Interviewer: The target is the co-chaperone DjlA N-terminal domain-containing protein from Magnetospirillum, with the sequence MFTKEFSLEQRIAACKMCYRMIVADHRVRETEHEILDDIELLMGLRGRISREDLAIAPDLAVFDTDRSRVAVMLQLFAVAFADRQIHDDELEILRRYAHAFGLTAEKFEEIATWGRRHSVLFEQARDIINV

The starting minibinder is HLTEEEEEEIQEALESFSSFLEPAMNSLIAILRANQKRKEEGGEGDPEIIKVGKKVLKALRFAQFTFIVYYLN

Computed backbone of the complex, before any changes:
Amino acid sequence: MFTKEFSLEQRIAACKMCYRMIVADHRVRETEHEILDDIELLMGLRGRISREDLAIAPDLAVFDTDRSRVAVMLQLFAVAFADRQIHDDELEILRRYAHAFGLTAEKFEEIATWGRRHSVLFEQARDIINV
Amino acid sequence: HLTEEEEEEIQEALESFSSFLEPAMNSLIAILRANQKRKEEGGEGDPEIIKVGKKVLKALRFAQFTFIVYYLN
């Protein structure tokens, strides 16, 4: 790892950001619940954060370096593309986060392109499996 | 702003992960397609291939999440 792990406050904020993105279209699929559970587990918060806590607005100021801002944006795009194609509502939330972080439109599109590159492969496998 | 050094580190890490992920995904897809073709040609598909395929797909998704958290930040 070429940088430190997210702090506890950064991990909490990342989970809240993922949650807000997942619920944006008001149609949470079962795979999205599994993805959120995976993220909570990875962040060390499984069983330690309630649904009510996740709904509280994230503190974006905890991402105080450009590296941490890019890292959390990459995480959000990976989550958004894990299910299938990103919805317009999810993309709008991601644009708002990128704007709040001061990321250029070019950097935003680079991150999105990376996330989309792998989603085609996951979609192909899923279509064969019928997940 | 990211430094030039940070930008290079992130791009190298992303490409390194893609070099792992894409062959793994293509191998999984090839196995799944071969199973489906056997079923379509009147042979026996193997339902265990589908069951294992679901597990591998979830594991690769989790590997991507893990990579981002531990190797980019």
């Amino acid at each position: 790892m070429f940088t430190k792990e997210f702090s506890l406050e950064q991990r909490i904020a990342a989970c809240k950001m993922c949650y807000r993105m997942i619920v944006a279209d008001h149609r949470v699929r079962e795979t999205e619940h599994e993805i959120l559970d995976d993220i909570e587990l990875l962040m060390g918060l499984r069983g330690r954060i309630s649904r009510e806590d996740l709904a509280i607005a994230p503190d974006l100021a905890v991402f105080d370096t450009d590296r941490s801002r890019v890292a959390v944006m990459l995480q959000l795009f990976a989550v958004a593309f894990a299910d299938r194609q990103i919805h317009d509502d999810e993309l709008e939330i991601l644009r708002r986060y990128a704007h709040a972080f001061g990321l250029t439109a070019e950097k935003f599109e680079e991150i999105a392109t990376w996330g989309r590159r792998h989603s085609v492969l996951f979609e192909q496998a899923r279509d064969i499996i019928n997940v | 702003h990211l430094t030039e050094e940070e930008e290079e580190e992130i791009q190298e890490a992303l490409e390194s992960f893609s070099s792992f992920l894409e062959p793994a995904m293509n191998s999984l897809i090839a196995i799944l397609r071969a199973n489906q073709k056997r079923k379509e040609e009147g042979g026996e598909g193997d339902p265990e291939i589908i069951k294992v395929g679901k597990k591998v797909l979830k594991a690769l998704r989790f590997a991507q999440f893990t990579f981002i958290v531990y190797y980019l930040n």

Designer: All structures and binding effects here are computed predictions, not measurements.

Interviewer: The first step makes Glu22→Lys, Arg33→Lys and Asn73→Ser in the binder. Glu22 forms a salt bridge with target Arg117, Arg33 touches target Ile128, and Asn73 hydrogen-bonds to the backbone of target Lys4. How would you characterise the effect?

Designer: Neutral: predicted binding is essentially unaltered, so the starting design remains the parent. Lys33 keeps its contact, Ser73 loses the hydrogen bond, and Lys22 faces a like charge. Neither lost interaction seems essential here.

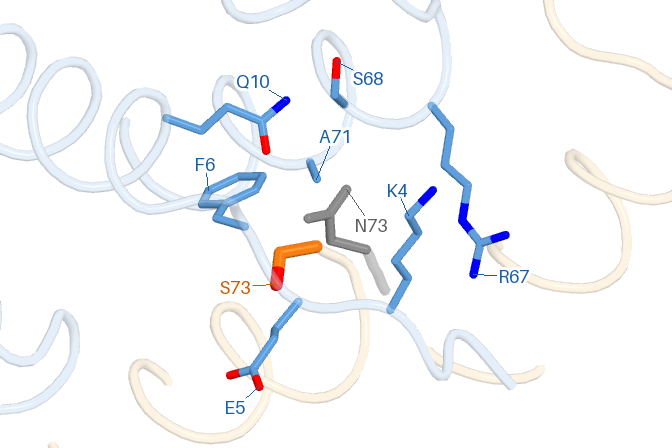
Asn73→Ser near target Lys4 and Phe6, with the old side chain gray, the new one orange and target residues blue. Each close-up shows one of several predicted models, with close polar atoms joined by dashes; the text goes by what most predictions agree on, which may be fewer bonds.

Interviewer: In helix 2, Phe62 touches target Asp38 and Leu42, and Phe65 lies against target Ile35, Ile39, Ala78 and Val79. Do Phe62→Met and Phe65→Trp gain affinity?

Designer: Yes, predicted affinity improves, and this becomes the parent. Met62 keeps both contacts, while Trp65 trades Ile35 for target Leu42 and Gln75. Its larger ring may fill this mostly hydrophobic patch better, though either mutation could be responsible.

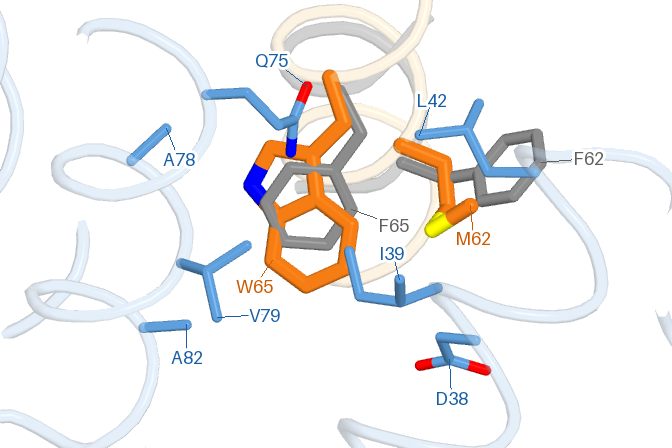
Phe65→Trp and Phe62→Met with target Asp38, Ile39, Leu42 and Val79.

Interviewer: Next come Glu7→Asp, Asn26→Arg and Val69→Ile. Glu7 pairs with target Lys107, Asn26 grazes target Leu121, and Val69 meets target Leu42 and Met43. Does the binder stick better?

Designer: Yes, modelled binding improves, and all three carry forward. Asp7 keeps the salt bridge, Arg26 rests on Leu121, and Ile69 adds target Gln75 and a backbone hydrogen bond with target Phe6. Closer packing plausibly helps.

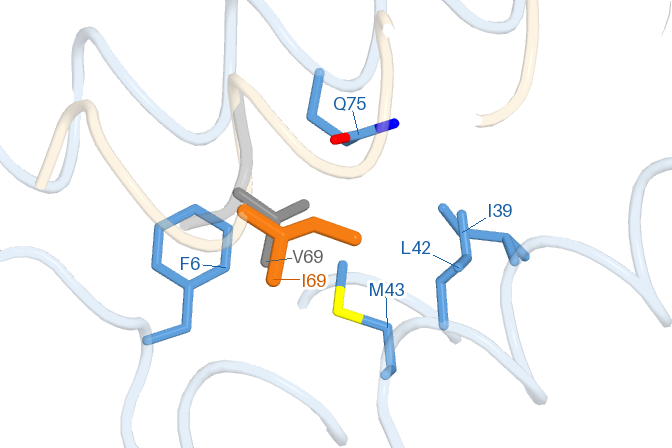
Val69→Ile with target Phe6, Leu42, Met43 and Gln75.

Interviewer: Gln11 skims target Lys107 and Glu110, Leu28 skims target Ala125, and Leu72's backbone bonds to target Arg67. Could Gln11→Ile, Leu28→Lys and Leu72→Phe boost binding?

Designer: No, they likely reduce it sharply. Phe72 gains packing on target Val70, Ala71 and Leu74, but binder Leu2 and Glu9 lose Arg67. The ring may crowd the binder's N-terminal region.

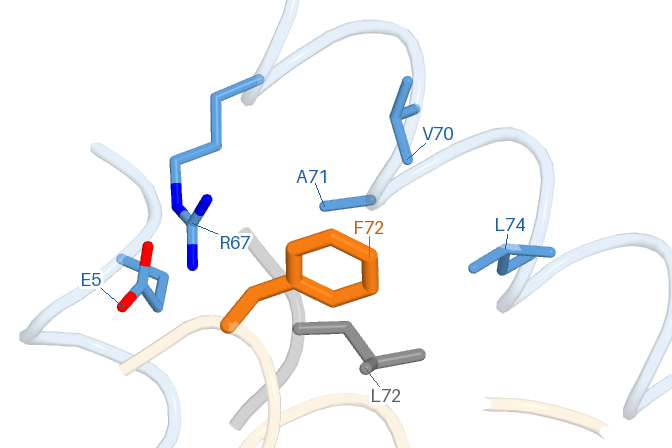
Leu72→Phe with target Arg67, Val70, Ala71 and Leu74.

Interviewer: Do Leu21→Glu, Ile68→Met and Tyr70→Gln strengthen or weaken the complex? Leu21 touches target His118 and Phe122, Ile68 meets target Leu74, Gln75 and Trp114, and Tyr70 bonds to target Leu42's backbone.

Designer: They are predicted to weaken it greatly, leaving no reliable bound arrangement to inspect. Burying a charge beside Phe122 could be costly, but that is conjecture.

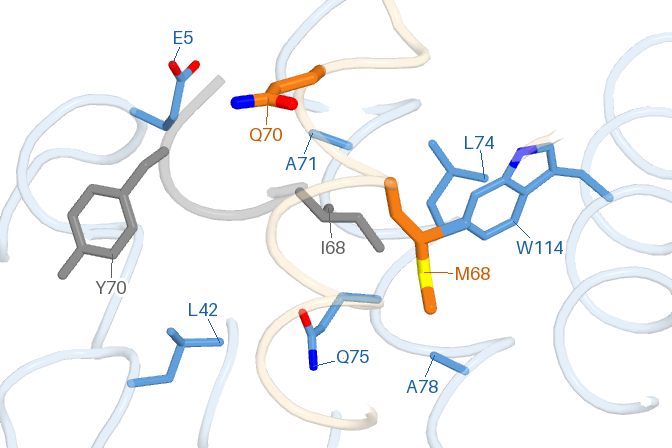
Ile68→Met and Tyr70→Gln with target Leu42, Leu74, Gln75 and Trp114.

Interviewer: In helix 1, Ile10 touches target Arg67, and Leu14 touches target Leu74 and Trp114. What is the effect of Ile10→Met and Leu14→Met?

Designer: Favourable: computed binding improves, giving a new parent. Met10 also reaches target Val70, Met14 keeps both partners, and binder Phe17 and Phe67 now contact Trp114. Flexible methionines may let the helices settle around that ring.

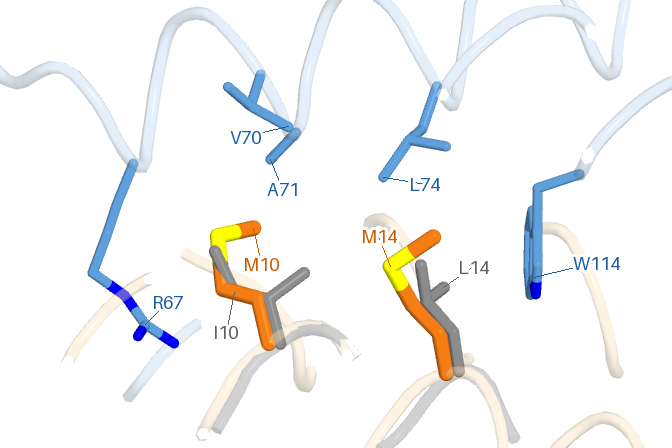
Leu14→Met and Ile10→Met with target Arg67, Val70, Leu74 and Trp114.

Interviewer: Leu60 rests on target Phe122, and Tyr71 brushes target Lys4. Are Leu60→Lys and Tyr71→Phe affinity gains?

Designer: No, predicted affinity falls steeply. Lys60 scarcely reaches Phe122, and binder Ile69 and Tyr70 lose hydrogen bonds to the target backbone. Either the new charge or the missing hydroxyl might disturb helix 2.

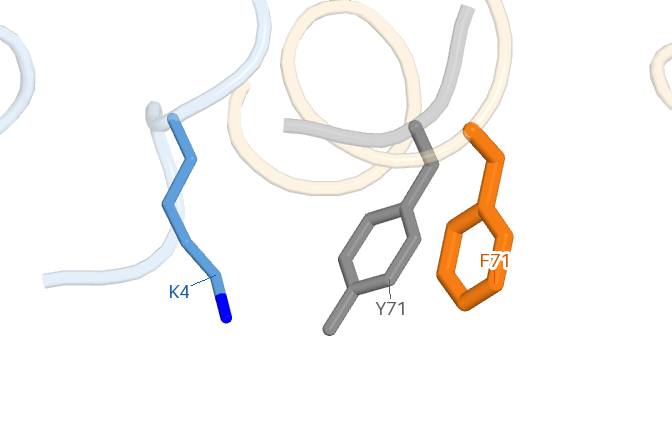
Tyr71→Phe with target Lys4.

Interviewer: Do Phe17→Tyr, Met25→Gln and Tyr71→Gln improve sticking? Phe17 contacts target Trp114 and His118, Met25 contacts target Leu121 and Phe122, and Tyr71 again only brushes the target.

Designer: No, modelled binding is much worse. Tyr17 loses Trp114, Gln71 stays peripheral, and Gln25 keeps its neighbours but puts a polar amide against them. Added polarity probably suits this greasy surface poorly.

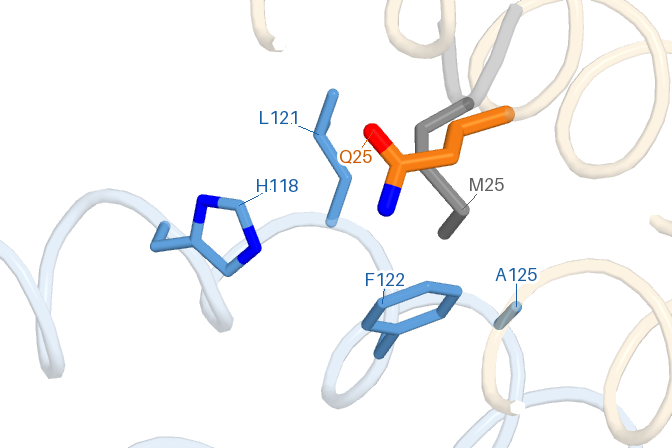
Met25→Gln with target Leu121 and Phe122.

Interviewer: Glu6 grazes target Arg67, and Leu32 touches target Ala125, Ile128 and Ile129. Asn73 now hydrogen-bonds to target Lys4, Glu5, Gln10 and Arg67. Could Glu6→Tyr, Leu32→Phe and Asn73→Lys help?

Designer: No, a large loss is expected. Tyr6 gains a bond to Arg67 and Phe32 keeps its partners, but of those hydrogen bonds Lys73 retains only the one to Glu5. The network may matter, although serine was tolerated before it formed.

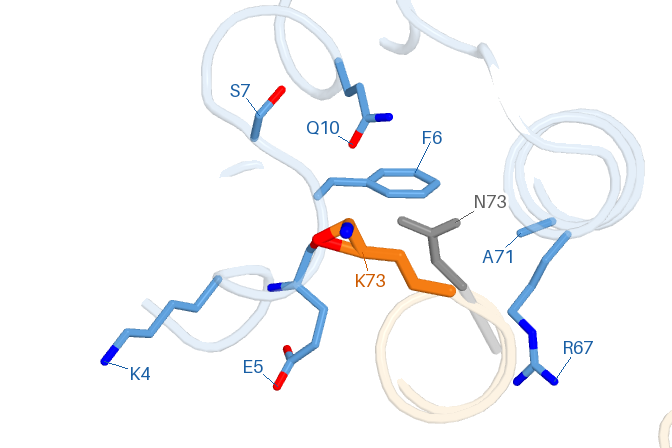
Asn73→Lys with target Lys4, Glu5, Gln10 and Arg67.

Interviewer: Arg61 pairs with target Asp38, Gln64 bonds to target His118, and Asn73 holds that network. Which way do Arg61→Val, Gln64→Ile and Asn73→Tyr move the complex?

Designer: They weaken it in the prediction. Val61 and Ile64 touch target Phe122, and Tyr73 lies against target Phe6, Ala71 and Val72. This packing apparently fails to repay the lost polar interactions.

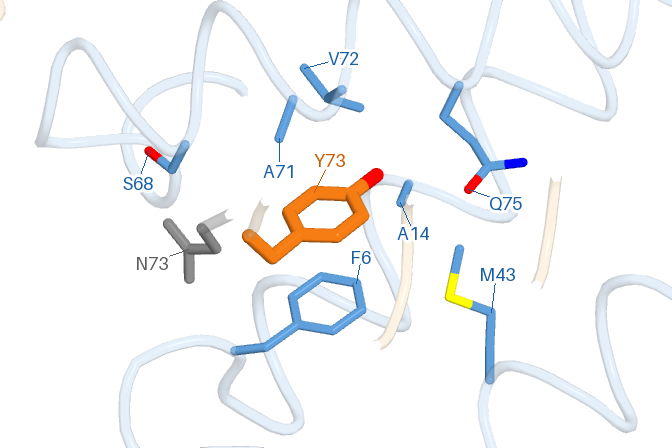
Asn73→Tyr with target Phe6, Ala71 and Val72.

Interviewer: How would you describe Leu28→Asn with Leu60→Asn? Leu28 hardly reaches target Ala125, while Leu60 sits on target Phe122.

Designer: Neutral: computed binding is about level, and the parent stays. Both asparagines keep those neighbours, suggesting that neither position strictly needs a hydrophobic residue.

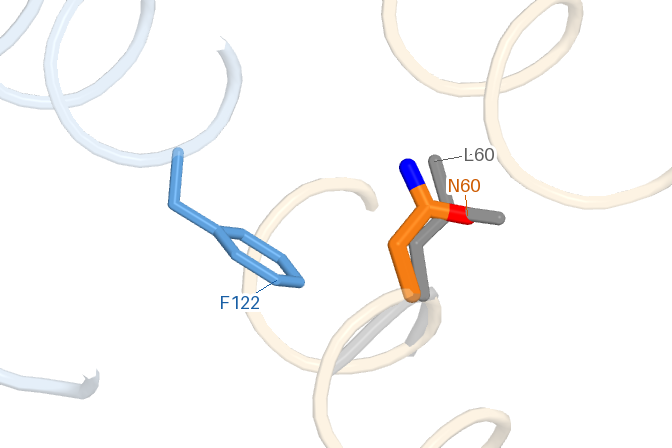
Leu60→Asn with target Phe122.

Interviewer: Asp7 pairs with target Lys107, Lys54 touches target Ile129, and Phe67 touches target Trp114. Do Asp7→Glu, Lys54→Arg and Phe67→His raise affinity?

Designer: No, predicted affinity drops heavily. Glu7 and Arg54 preserve their contacts, whereas His67 has no stable partner. Lost aromatic packing on Trp114 is my main suspect.

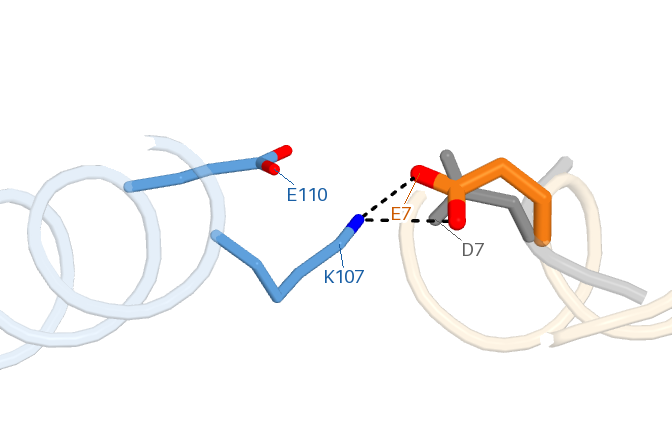
Asp7→Glu with target Lys107 and Glu110.

Interviewer: Met14 lies against target Leu74 and Trp114, and Leu72 makes its backbone bond to target Arg67. Do Met14→Ala and Leu72→Phe make the binder stick better?

Designer: No, modelled binding is far worse. Ala14 loses both partners and Phe72 takes them up, but binder Phe17 and Ser18 let go of Trp114. The ring seems a poor replacement for methionine's packing, and both Phe72 designs fare badly.

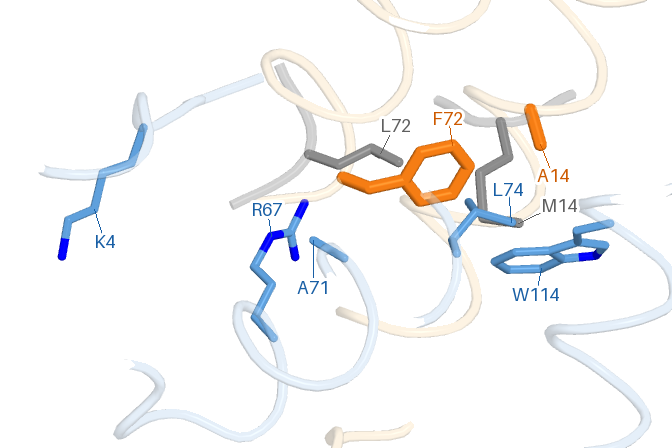
Leu72→Phe and Met14→Ala with target Ala71, Leu74 and Trp114.

Interviewer: Could Leu57→Val, Arg61→Asp and Ile68→His boost binding? Leu57 spans target Phe122, Ala125 and Arg126, Arg61 pairs with target Asp38, and Ile68 contacts target Leu74, Gln75 and Trp114.

Designer: No, they likely reduce it. Asp61 pairs with Arg126 and His68 bonds to Gln75, but His68 loses Trp114 and Val57 keeps only Phe122. Reduced hydrophobic coverage may outweigh the new bonds.

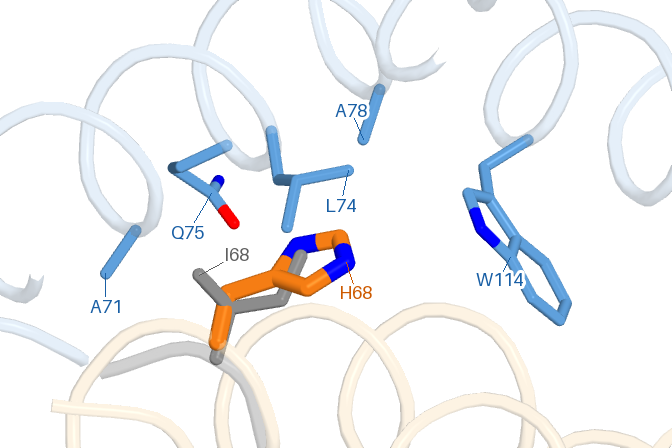
Ile68→His with target Leu74, Gln75 and Trp114.

Interviewer: His1's backbone bonds to target Asp66, and Met25 covers target Leu121 and Phe122. Is the complex stronger or weaker with His1→Tyr and Met25→Val?

Designer: Weaker, by prediction. All those contacts persist and Tyr1 adds packing on Asp66, so they don't explain it. Valine's shorter reach and lower helix propensity might.

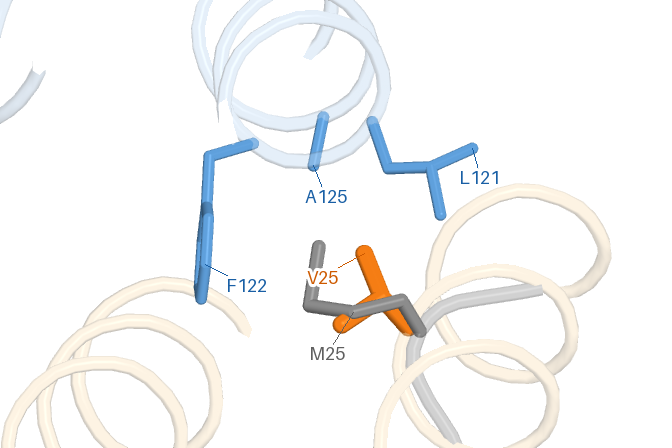
Met25→Val with target Leu121 and Phe122.

Interviewer: Glu22 pairs with target Arg117 and touches target His118 and Leu121, while Leu60 touches target Phe122. What do Glu22→Asp and Leu60→Asn do?

Designer: Predicted binding suffers badly, although both retain their partners. Binder Phe17 loses target Trp114, and binder Arg61 loses target Asp38. Since Asn60 was tolerated earlier, suspicion falls on Asp22. Lysine was tolerated at 22 too, so length or helix stability may matter more than charge.

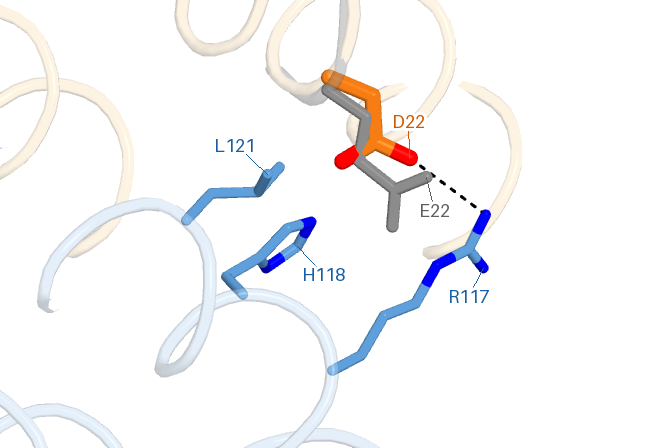
Glu22→Asp with target Arg117, His118 and Leu121.

Interviewer: Lys58 pairs with target Asp38, and Leu72's backbone bonds to target Arg67. Are Lys58→Arg and Leu72→Ala affinity gains?

Designer: No, computed affinity is much lower. Both interactions survive, but binder Ile69, Tyr70 and Asn73 each lose a hydrogen bond to the target backbone. Leucine may be the size needed to position this tail.

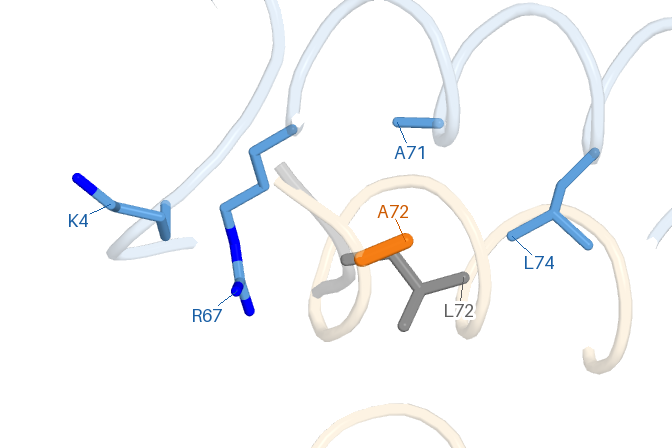
Leu72→Ala with target Lys4, Arg67 and Ala71.

Interviewer: Met25 covers target Leu121 and Phe122, and Trp65 contacts the target patch around Ile39, Leu42 and Val79. Does Met25→Tyr with Trp65→Val stick better?

Designer: No, modelled binding is far worse. Tyr25 keeps its partners, but Val65 only skims the patch, probably leaving it underfilled.

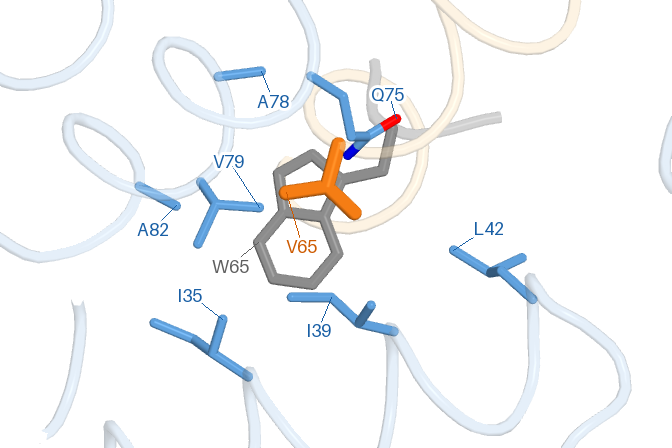
Trp65→Val with target Ile39, Leu42, Ala78 and Val79.

Interviewer: Leu2 touches target Asp66, Arg67 and Val70, and Arg61 bridges to target Asp38 while touching target Phe122. Could Leu2→Arg and Arg61→Lys boost binding?

Designer: No, binding likely stays level, and the parent is kept. Arg2 makes no lasting contact, and Lys61 keeps Phe122 but loses the salt bridge. The lost interactions appear dispensable.

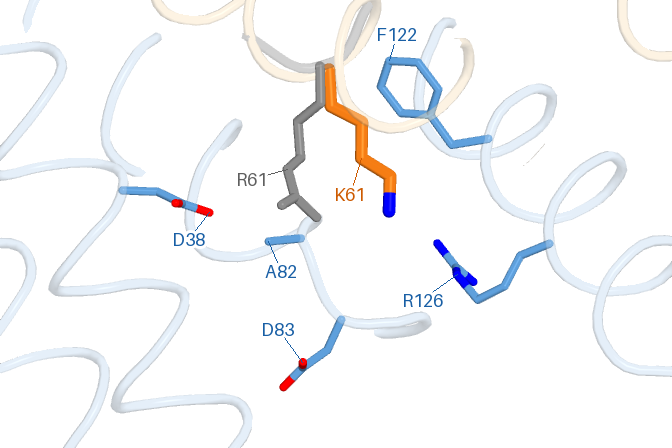
Arg61→Lys with target Asp38, Phe122 and Arg126.

Interviewer: Which design is best overall?

Designer: The parent from step six, carrying Glu7→Asp, Ile10→Met, Leu14→Met, Asn26→Arg, Phe62→Met, Phe65→Trp and Val69→Ile. It is predicted to bind far better than the start, with a confidently modelled interface. Its sequence is HLTEEEDEEMQEAMESFSSFLEPAMRSLIAILRANQKRKEEGGEGDPEIIKVGKKVLKALRMAQWTFIIYYLN

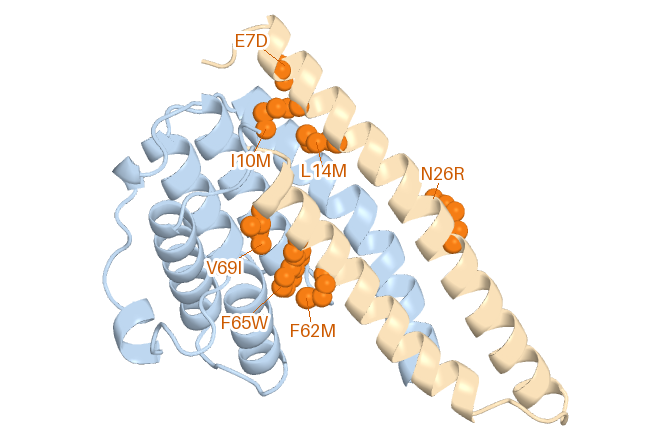
The final complex, with the target pale blue, the binder pale orange and side chains that differ from the start as orange spheres.

Interviewer: What does this target want from a binder?

Designer: Mutations came in groups, so individual preferences are inferences, but the predictions favour broad hydrophobic packing from both helices. That means tryptophan at binder position 65, with Met62 and Ile69 nearby, over the target's Ile39, Leu42 and Val79 patch. It means binder Met14, Phe17, Phe67 and Ile68 around target Trp114, with Met10 on target Val70. Binder Leu21, Met25 and Leu57 cover target Phe122.

At the binder's tail, the predictions favour keeping Tyr71, Leu72 and Asn73, which seem to support hydrogen bonds to the target backbone. Binder positions 2, 28, 33, 60 and 61 accept some substitutions. The changes to avoid are shrinking 14 or 65, putting polar residues in the hydrophobic patches, shortening Glu22, and making Leu72 much larger or smaller.